A tryptophan stands out near the start of the target chain, offering a broad aromatic ring in a stretch rich in hydrophobic side chains. The target is dehydrogenase/reductase SDR family member 11-like from Actinopteri, and its partner here is a 67-residue minibinder. All structures are computer models, and all effects on binding are predicted from them rather than measured.

Target sequence: TLTWLTAHLLIFSFCSVLGHLVGPVNDVHFYAATKFAVTALTEGLRQELREAKSHIRATSISPGVVDTEFGYRMYSDDPSKAEALYSRHKNLSGLDVAQAVLYVLGAPPHVQIGEILLRPVEQQL

Starting binder: ENYVVTLDRDDDGRPVLTIRFEDEPEPILTFIFDSPDDVTPEEIDDNTRAIPFRHGGVPFLLVPIRN

Computed backbone of the complex, before any changes:
């Protein structure tokens, strides 16, 4: 049995820019559908938390391309596509995403940051 | 004002995550998971935890913030 006592609770979901728009690349259409579901279900959770009068906030973090192994997993049977994705322009790093999380953690308790959408400035989507 | 977050098991051995206010015995949220892998506290230190959980099939991260 594990127990924590805390003054503040935050809930995060990790989504994607593809939870808000659909790109023209066929390989990502199913992925986009799953990320739209994350957006919707995060809002559903916010409604449940509000109905419970819990004061718990939920934020969706929606990055564009991040230099991680995710791109290689998506195109694992075609490494040249993964390399092309990461070579187009400077992408986000894990630090960029972590800084977004830290911003949410520092928000005053009455402020619900619903979503942070962040992507490389040169990313087309 | 303060939250009590508890991870325990039900009679069937399923993990149960509850959240309640410290001064209220009734939980405001209760999540029951099919597998221990669906809720696993992050191993950082005693002061900081991240508790992944699933709700409606979507993974979330519960972050108790110390002080």
């Amino acid at each position: 049995t594990l127990t924590w006592l805390t003054a503040h609770l935050l809930i995060f979901s990790f989504c994607s820019v593809l939870g808000h728009l659909v790109g023209p690349v066929n390989d990502v259409h199913f992925y986009a559908a799953t990320k739209f579901a994350v957006t919707a279900l995060t809002e559903g959770l916010r409604q449940e938390l509000r109905e419970a009068k819990s004061h718990i906030r939920a934020t969706s973090i929606s990055p564009g391309v991040v230099d991680t192994e995710f791109g290689y997993r998506m195109y694992s049977d075609d490494p040249s596509k993964a390399e092309a994705l990461y070579s187009r322009h400077k992408n986000l790093s894990g630090l960029d995403v972590a800084q977004a999380v830290l911003y949410v953690l520092g928000a005053p308790p009455h402020v619900q940051i619903g979503e942070i959408l962040l992507r490389p400035v040169e990313q087309q989507l | 004002e303060n939250y009590v977050v508890t991870l325990d098991r039900d009679d069937d051995g399923r993990p149960v995550l509850t959240i309640r206010f410290e001064d209220e015995p009734e939980p405001i949220l209760t999540f029951i998971f099919d597998s221990p892998d669906d809720v696993t506290p992050e191993e950082i230190d005693d002061n900081t935890r991240a508790i992944p959980f699933r709700h409606g099939g979507v993974p979330f991260l519960l972050v108790p913030i110390r002080n």

In the starting model, binder strand 1 forms backbone hydrogen bonds with target Leu2, Trp4 and Thr6, while strand 6 pairs with target His8, Leu10 and Phe12. Binder Phe60 reaches across to a target helix at Thr42 and Leu45.

The Leu7Trp/Phe21Asn/Leu62Tyr variant of the binder loses much of its predicted affinity. Originally, binder Leu7 rests against target Leu2 and Trp4, Phe21 against target Ser54, and Leu62 against target Leu9 and Ile11. Larger rings may crowd the leucine sites, but the mutant cannot be placed reliably, so this is a guess.

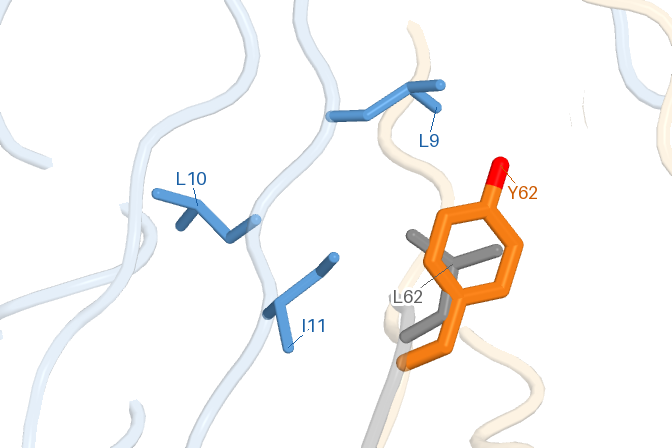
Leu62Tyr is shown with the old side chain gray, the new one orange, and target Leu9, Leu10 and Ile11 blue. Throughout, dashed lines are the polar contacts of just the one model drawn; some don't hold up in repeat predictions, and the text doesn't count them.

Here Tyr3Phe/Leu7Phe/Leu61Ser/Ile65Ser sharply lowers predicted binding, again without a dependable model of the complex. Phenylalanine lacks the hydroxyl through which binder Tyr3 bonds to the backbone of target Ser54, and serine is a poor substitute for binder Ile65 against target Leu10 and Leu105. Either loss could contribute.

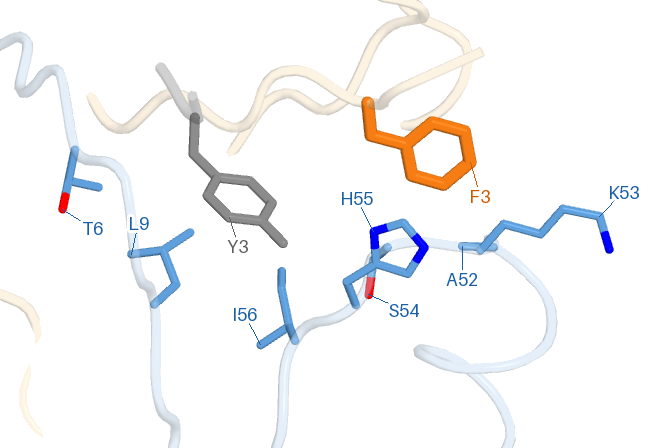
Tyr3Phe is overlaid on the earlier pose, near target Leu9, Ser54 and Ile56.

Following Phe60Ile/Leu61Arg/Val63Leu, the complex shows greatly impaired predicted binding. All three positions lie in binder strand 6, along target Leu10 to Ser13. Losing the ring that bridges to the helix is a plausible cause, though the new contacts are too uncertain to read.

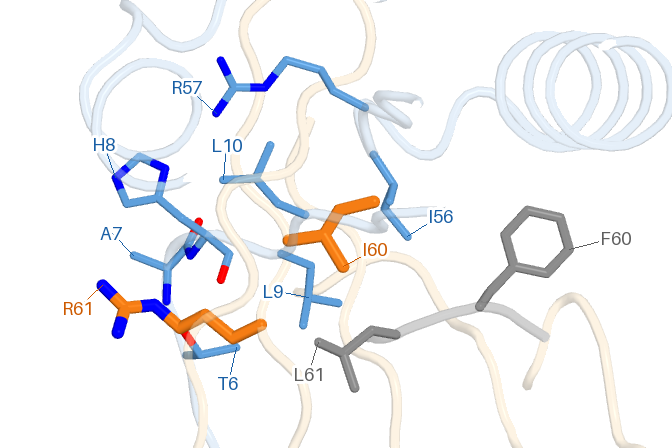
Phe60Ile and Leu61Arg are overlaid on the earlier pose, with target His8, Leu9, Leu10 and Ile56.

What Ile28Thr/Ile51Tyr does to predicted binding is weaken it severely. Binder Ile28 originally touches target Ser54, and Ile51 touches target Trp4. No trustworthy arrangement emerges for the mutant, so the cause stays open.

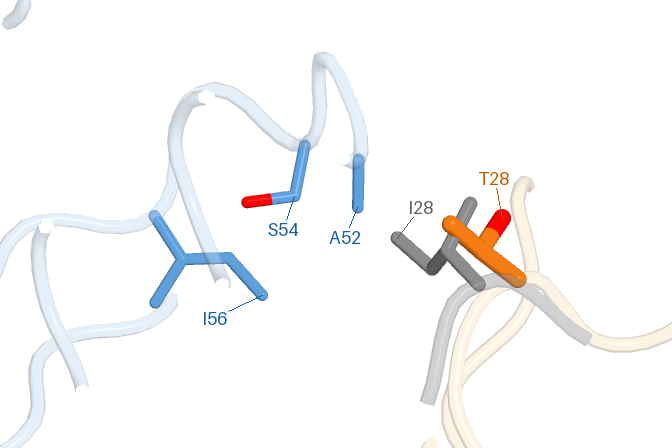
Ile28Thr is overlaid on the earlier pose, beside target Ala52, Ser54 and Ile56.

Introduced into this binder, Val5Met/Arg49Met/Phe53Tyr/Phe60Gln is a major setback for predicted binding. It alters side chains that meet target Trp4 and Ile11, and its position on the target is uncertain. Polar glutamine probably suits the largely hydrophobic surroundings of binder position 60 poorly. The starting binder remains the best design so far.

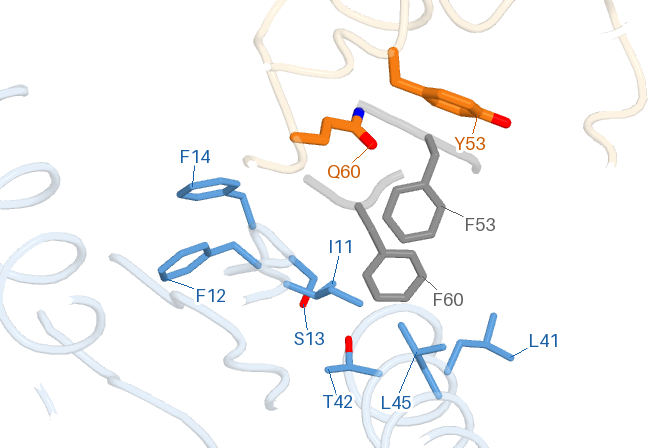
Phe60Gln and Phe53Tyr are overlaid on the earlier pose, near target Ile11, Ser13 and Leu45.

The Asp8Tyr/Pro64Ala variant gains substantially in predicted affinity and becomes the best design so far. Binder Tyr8 touches target Thr1 without aspartate's hydrogen bond, and Ala64 keeps target Thr6 but leaves Leu9. The gains lie elsewhere: binder Pro59 pairs with the backbone of target Phe14, and binder Phe60 reaches target Leu41. Binder Tyr3 also shifts its hydrogen bond to the backbone of target His55. Proline fits strands poorly, so removing it may let strand 6 pair further, although neither replacement is tested alone.

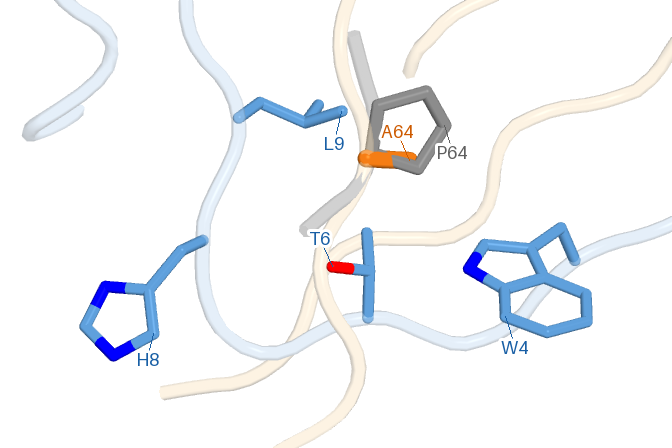
Pro64Ala is shown with target Trp4, Thr6, His8 and Leu9.

Here Tyr8Asp/Phe21Arg/Ile65Val lowers predicted binding. Binder Asp8 recovers its hydrogen bond to target Thr1, Arg21 bonds to the backbone of target Ala52 and Lys53, and Val65 preserves the backbone pairing. However, binder Phe60 loses target Leu41. New hydrogen bonds need not help, since polar groups must give up water to form them.

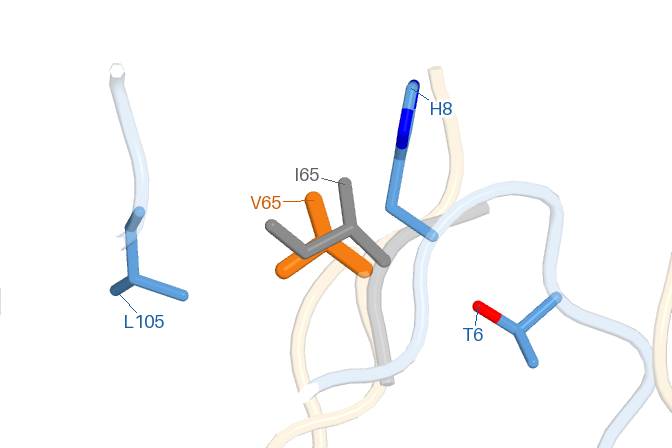
Ile65Val is shown with target Thr6, His8 and Leu105.

Following Leu7Phe/Leu29Phe/Phe60Val, the complex shows much poorer modelled binding. Binder Phe7 keeps leucine's contacts, and position 29 trades target Leu45 for Glu48. Binder Val60 only grazes the target, where phenylalanine lay against target Ser13 and Leu41, suggesting that valine is too short to reach the helix.

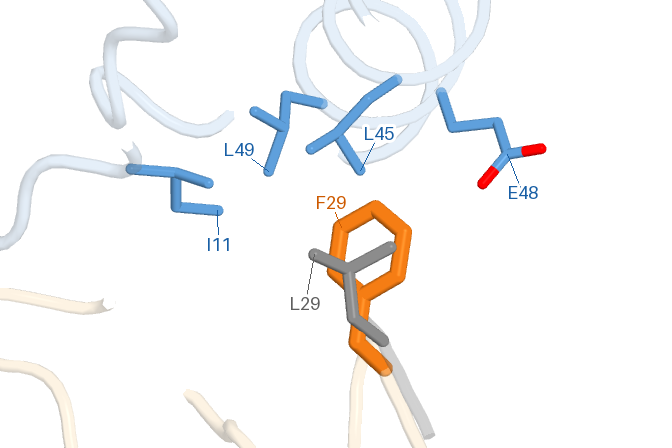
Leu29Phe is shown with target Ile11, Leu45, Glu48 and Leu49.

What Tyr3Ala/His55Phe/Phe60Leu does to predicted binding is weaken it greatly. Binder Ala3 still pairs with target Thr6, but loses tyrosine's packing against target Leu9, Ser54 and Ile56 and its bond to target His55. Binder Leu60 retains the old contacts and Phe55 only brushes target Leu41, making position 3 the likeliest cause.

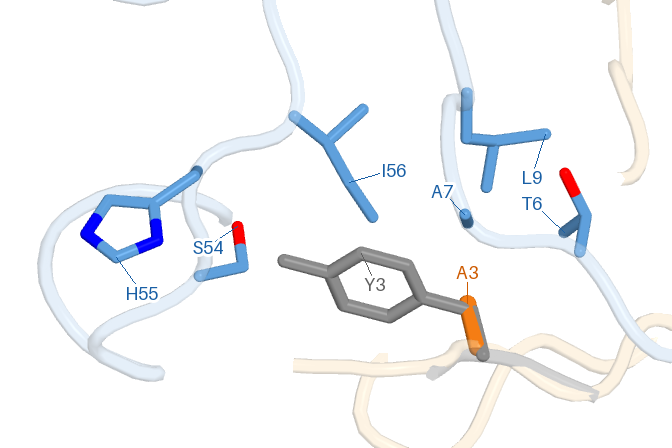
Tyr3Ala is shown with target Leu9, Ser54, His55 and Ile56.

Introduced into this binder, Tyr3Asn/Asp46Glu is a setback for computed binding. Asparagine loses the same contacts as alanine, so polarity apparently cannot stand in for the ring. Binder position 46 gives up only a faint touch on target Trp4, while binder Phe60 slips off target Leu41.

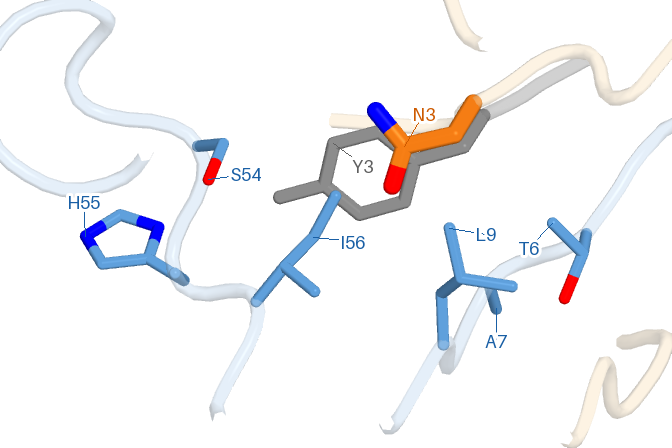
Tyr3Asn is shown with target Thr6, Leu9, Ser54 and Ile56.

The Tyr3Arg/Phe21Leu/Asn67Trp variant loses a great deal of predicted affinity. Binder Arg3 bonds to the backbone of target Ser54 and His55 but no longer covers Ile56. Binder Leu21 loses target Ser54, and Trp67 remains peripheral. The pairing of binder Pro59 with target Phe14 also disappears, and new packing elsewhere seems unable to compensate.

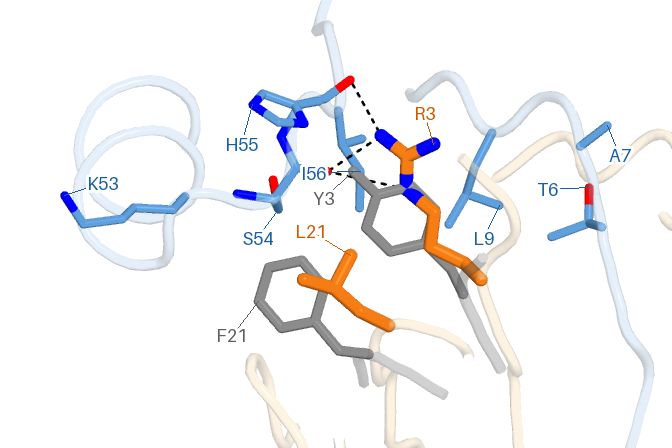
Tyr3Arg and Phe21Leu are shown with target Leu9, Ser54, His55 and Ile56.

Here Ile32Thr/Phe60Trp/Ile65Val raises predicted binding, and all three replacements are carried forward. Binder Trp60 keeps target Ser13 and Leu41 and adds Ile11 and Leu45. Binder position 32 has no lasting contact before or after, and Val65 loses a backbone bond to target Ala7. The larger ring, spanning the target's extended segment and helix, is therefore the most plausible contributor.

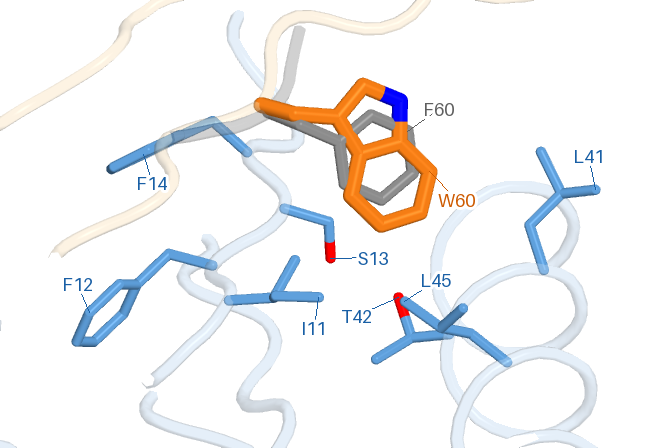
Phe60Trp is shown with target Ile11, Ser13, Leu41 and Leu45.

Following Tyr8Asp/Arg49Pro, the complex shows essentially unchanged predicted binding. Binder Asp8 bonds to target Thr1, and Pro49 lies against target Trp4 as arginine did. Binder Val5, Ile51 and Leu62 also gather around that ring, while Ile19 leaves target Leu9. The rearrangement brings no clear benefit and is not kept.

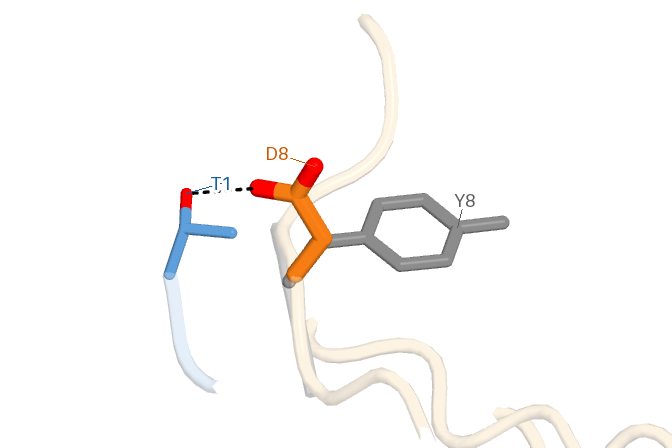
Tyr8Asp is shown beside target Thr1.

What Tyr8Asp/Glu42Phe/Arg49Pro/Pro52Ala does to predicted binding is strengthen it, making this the best design so far. The changes at target Thr1 and Trp4 repeat those of the previous mutant, so the difference lies with the added Glu42Phe/Pro52Ala. Neither position holds a contact with the target, and binder Trp60 even loses target Leu41, so the contacts do not explain the gain. An effect on the binder's own fold is possible.

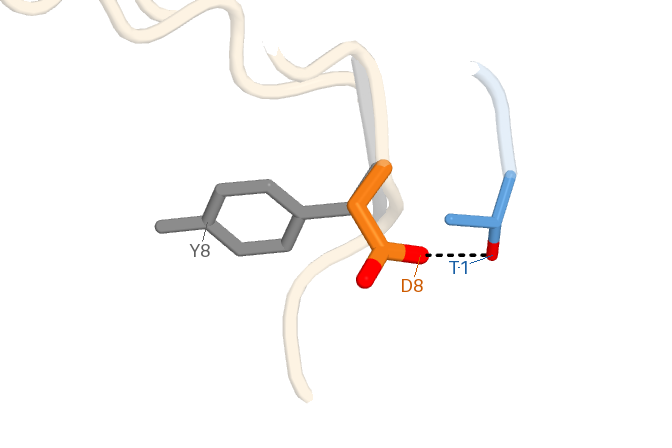
Tyr8Asp is shown with target Thr1.

Introduced into this binder, Tyr3Val/Phe21Ala/Glu22Trp is a large setback for predicted binding. Binder Val3 keeps its backbone pairing and target Ile56, but loses target Ala7, Leu9, Ser54 and the bond to His55. Binder Ala21 also leaves target Ser54, while Trp22 stays on target Leu5. Removing both rings probably leaves this patch poorly covered.

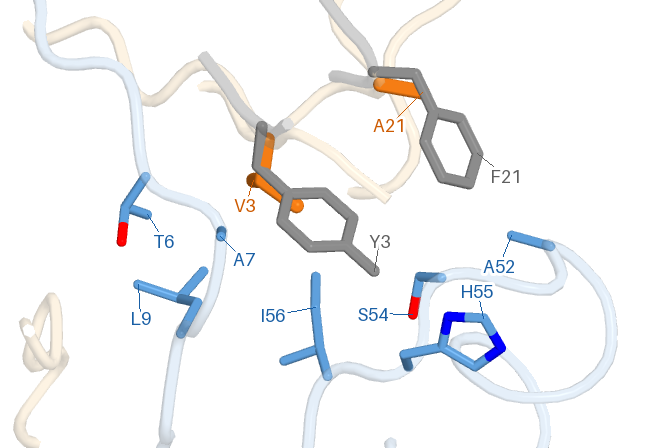
Tyr3Val and Phe21Ala are shown with target Leu9, Ser54, His55 and Ile56.

The Val4Ile/Pro49Arg/Val65Glu/Asn67Asp variant roughly keeps its predicted affinity and is not adopted. Binder Arg49, Glu65 and Asp67 gain hydrogen bonds to target Leu5, Thr6 and Ala7, respectively, while binder Ile4 stays marginal. Losing binder Val65's packing against target Leu10 and Asn67's bond to target His8 may offset these gains.

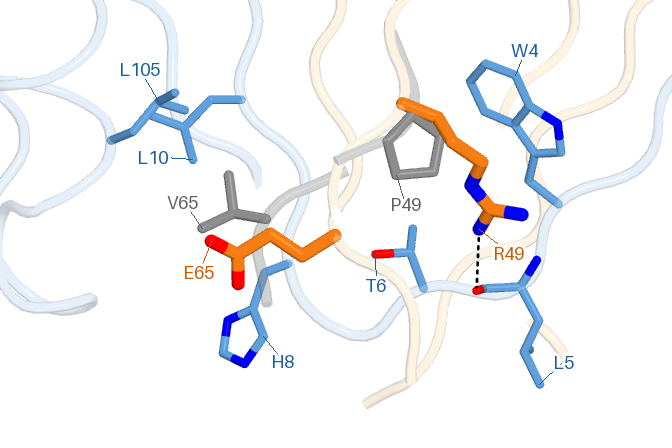
Val65Glu and Pro49Arg are shown with target Trp4, Leu5, His8 and Leu10.

Here Glu22Asn/Ala50Met lowers predicted binding. Binder position 22 loses target Leu5, and position 50 loses its light touch on target Trp4. Binder Tyr3 and Phe21 also stop packing against target Ser54, which suggests a disturbance spreading beyond the replaced residues.

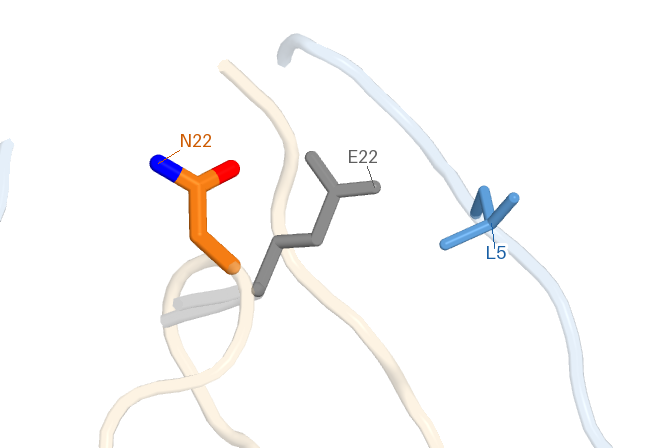
Glu22Asn is shown beside target Leu5.

The best design overall carries Ile32Thr/Glu42Phe/Arg49Pro/Pro52Ala/Phe60Trp/Pro64Ala/Ile65Val, with the original Asp8 restored. It is predicted to bind far better than the starting binder, and its interface is modelled with confidence.

Final binder: ENYVVTLDRDDDGRPVLTIRFEDEPEPILTFTFDSPDDVTPFEIDDNTPAIAFRHGGVPWLLVAVRN

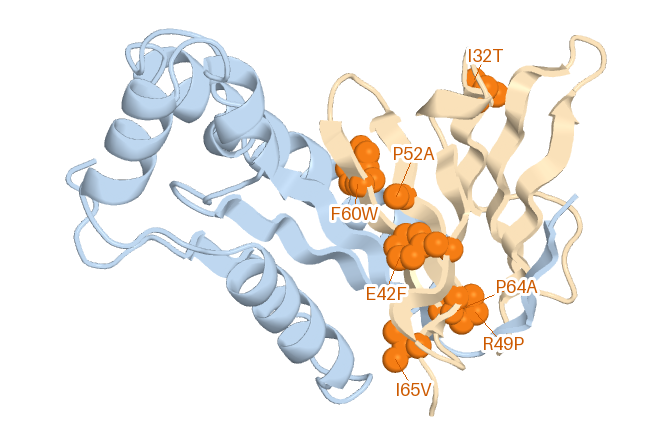
The final complex shows the target in pale blue and the binder in pale orange, with side chains that differ from the start as orange spheres.

The predictions favor a binder that pairs its backbone with the target's opening segment, from Leu2 to Phe14, and braces that pairing with aromatic side chains. At binder position 3 they favor tyrosine, whose ring covers target Leu9, Ser54 and Ile56 while its hydroxyl reaches the backbone of target His55. Binder Phe21 supports the same patch. At binder position 60 they favor a large aromatic, with tryptophan spanning target Ile11 and Leu45. Target Trp4 is surrounded by nonpolar side chains at binder positions 5, 49, 51, 62 and 64, although arginine also serves at 49, and alanine appears preferable to proline at 64.

The predictions argue against giving up binder Tyr3 or Phe21, or placing a smaller, nonaromatic side chain at position 60. Every mutant that does so is predicted to bind less well, though each carries other replacements too. Extra hydrogen bonds appear to be a poor trade for this aromatic packing.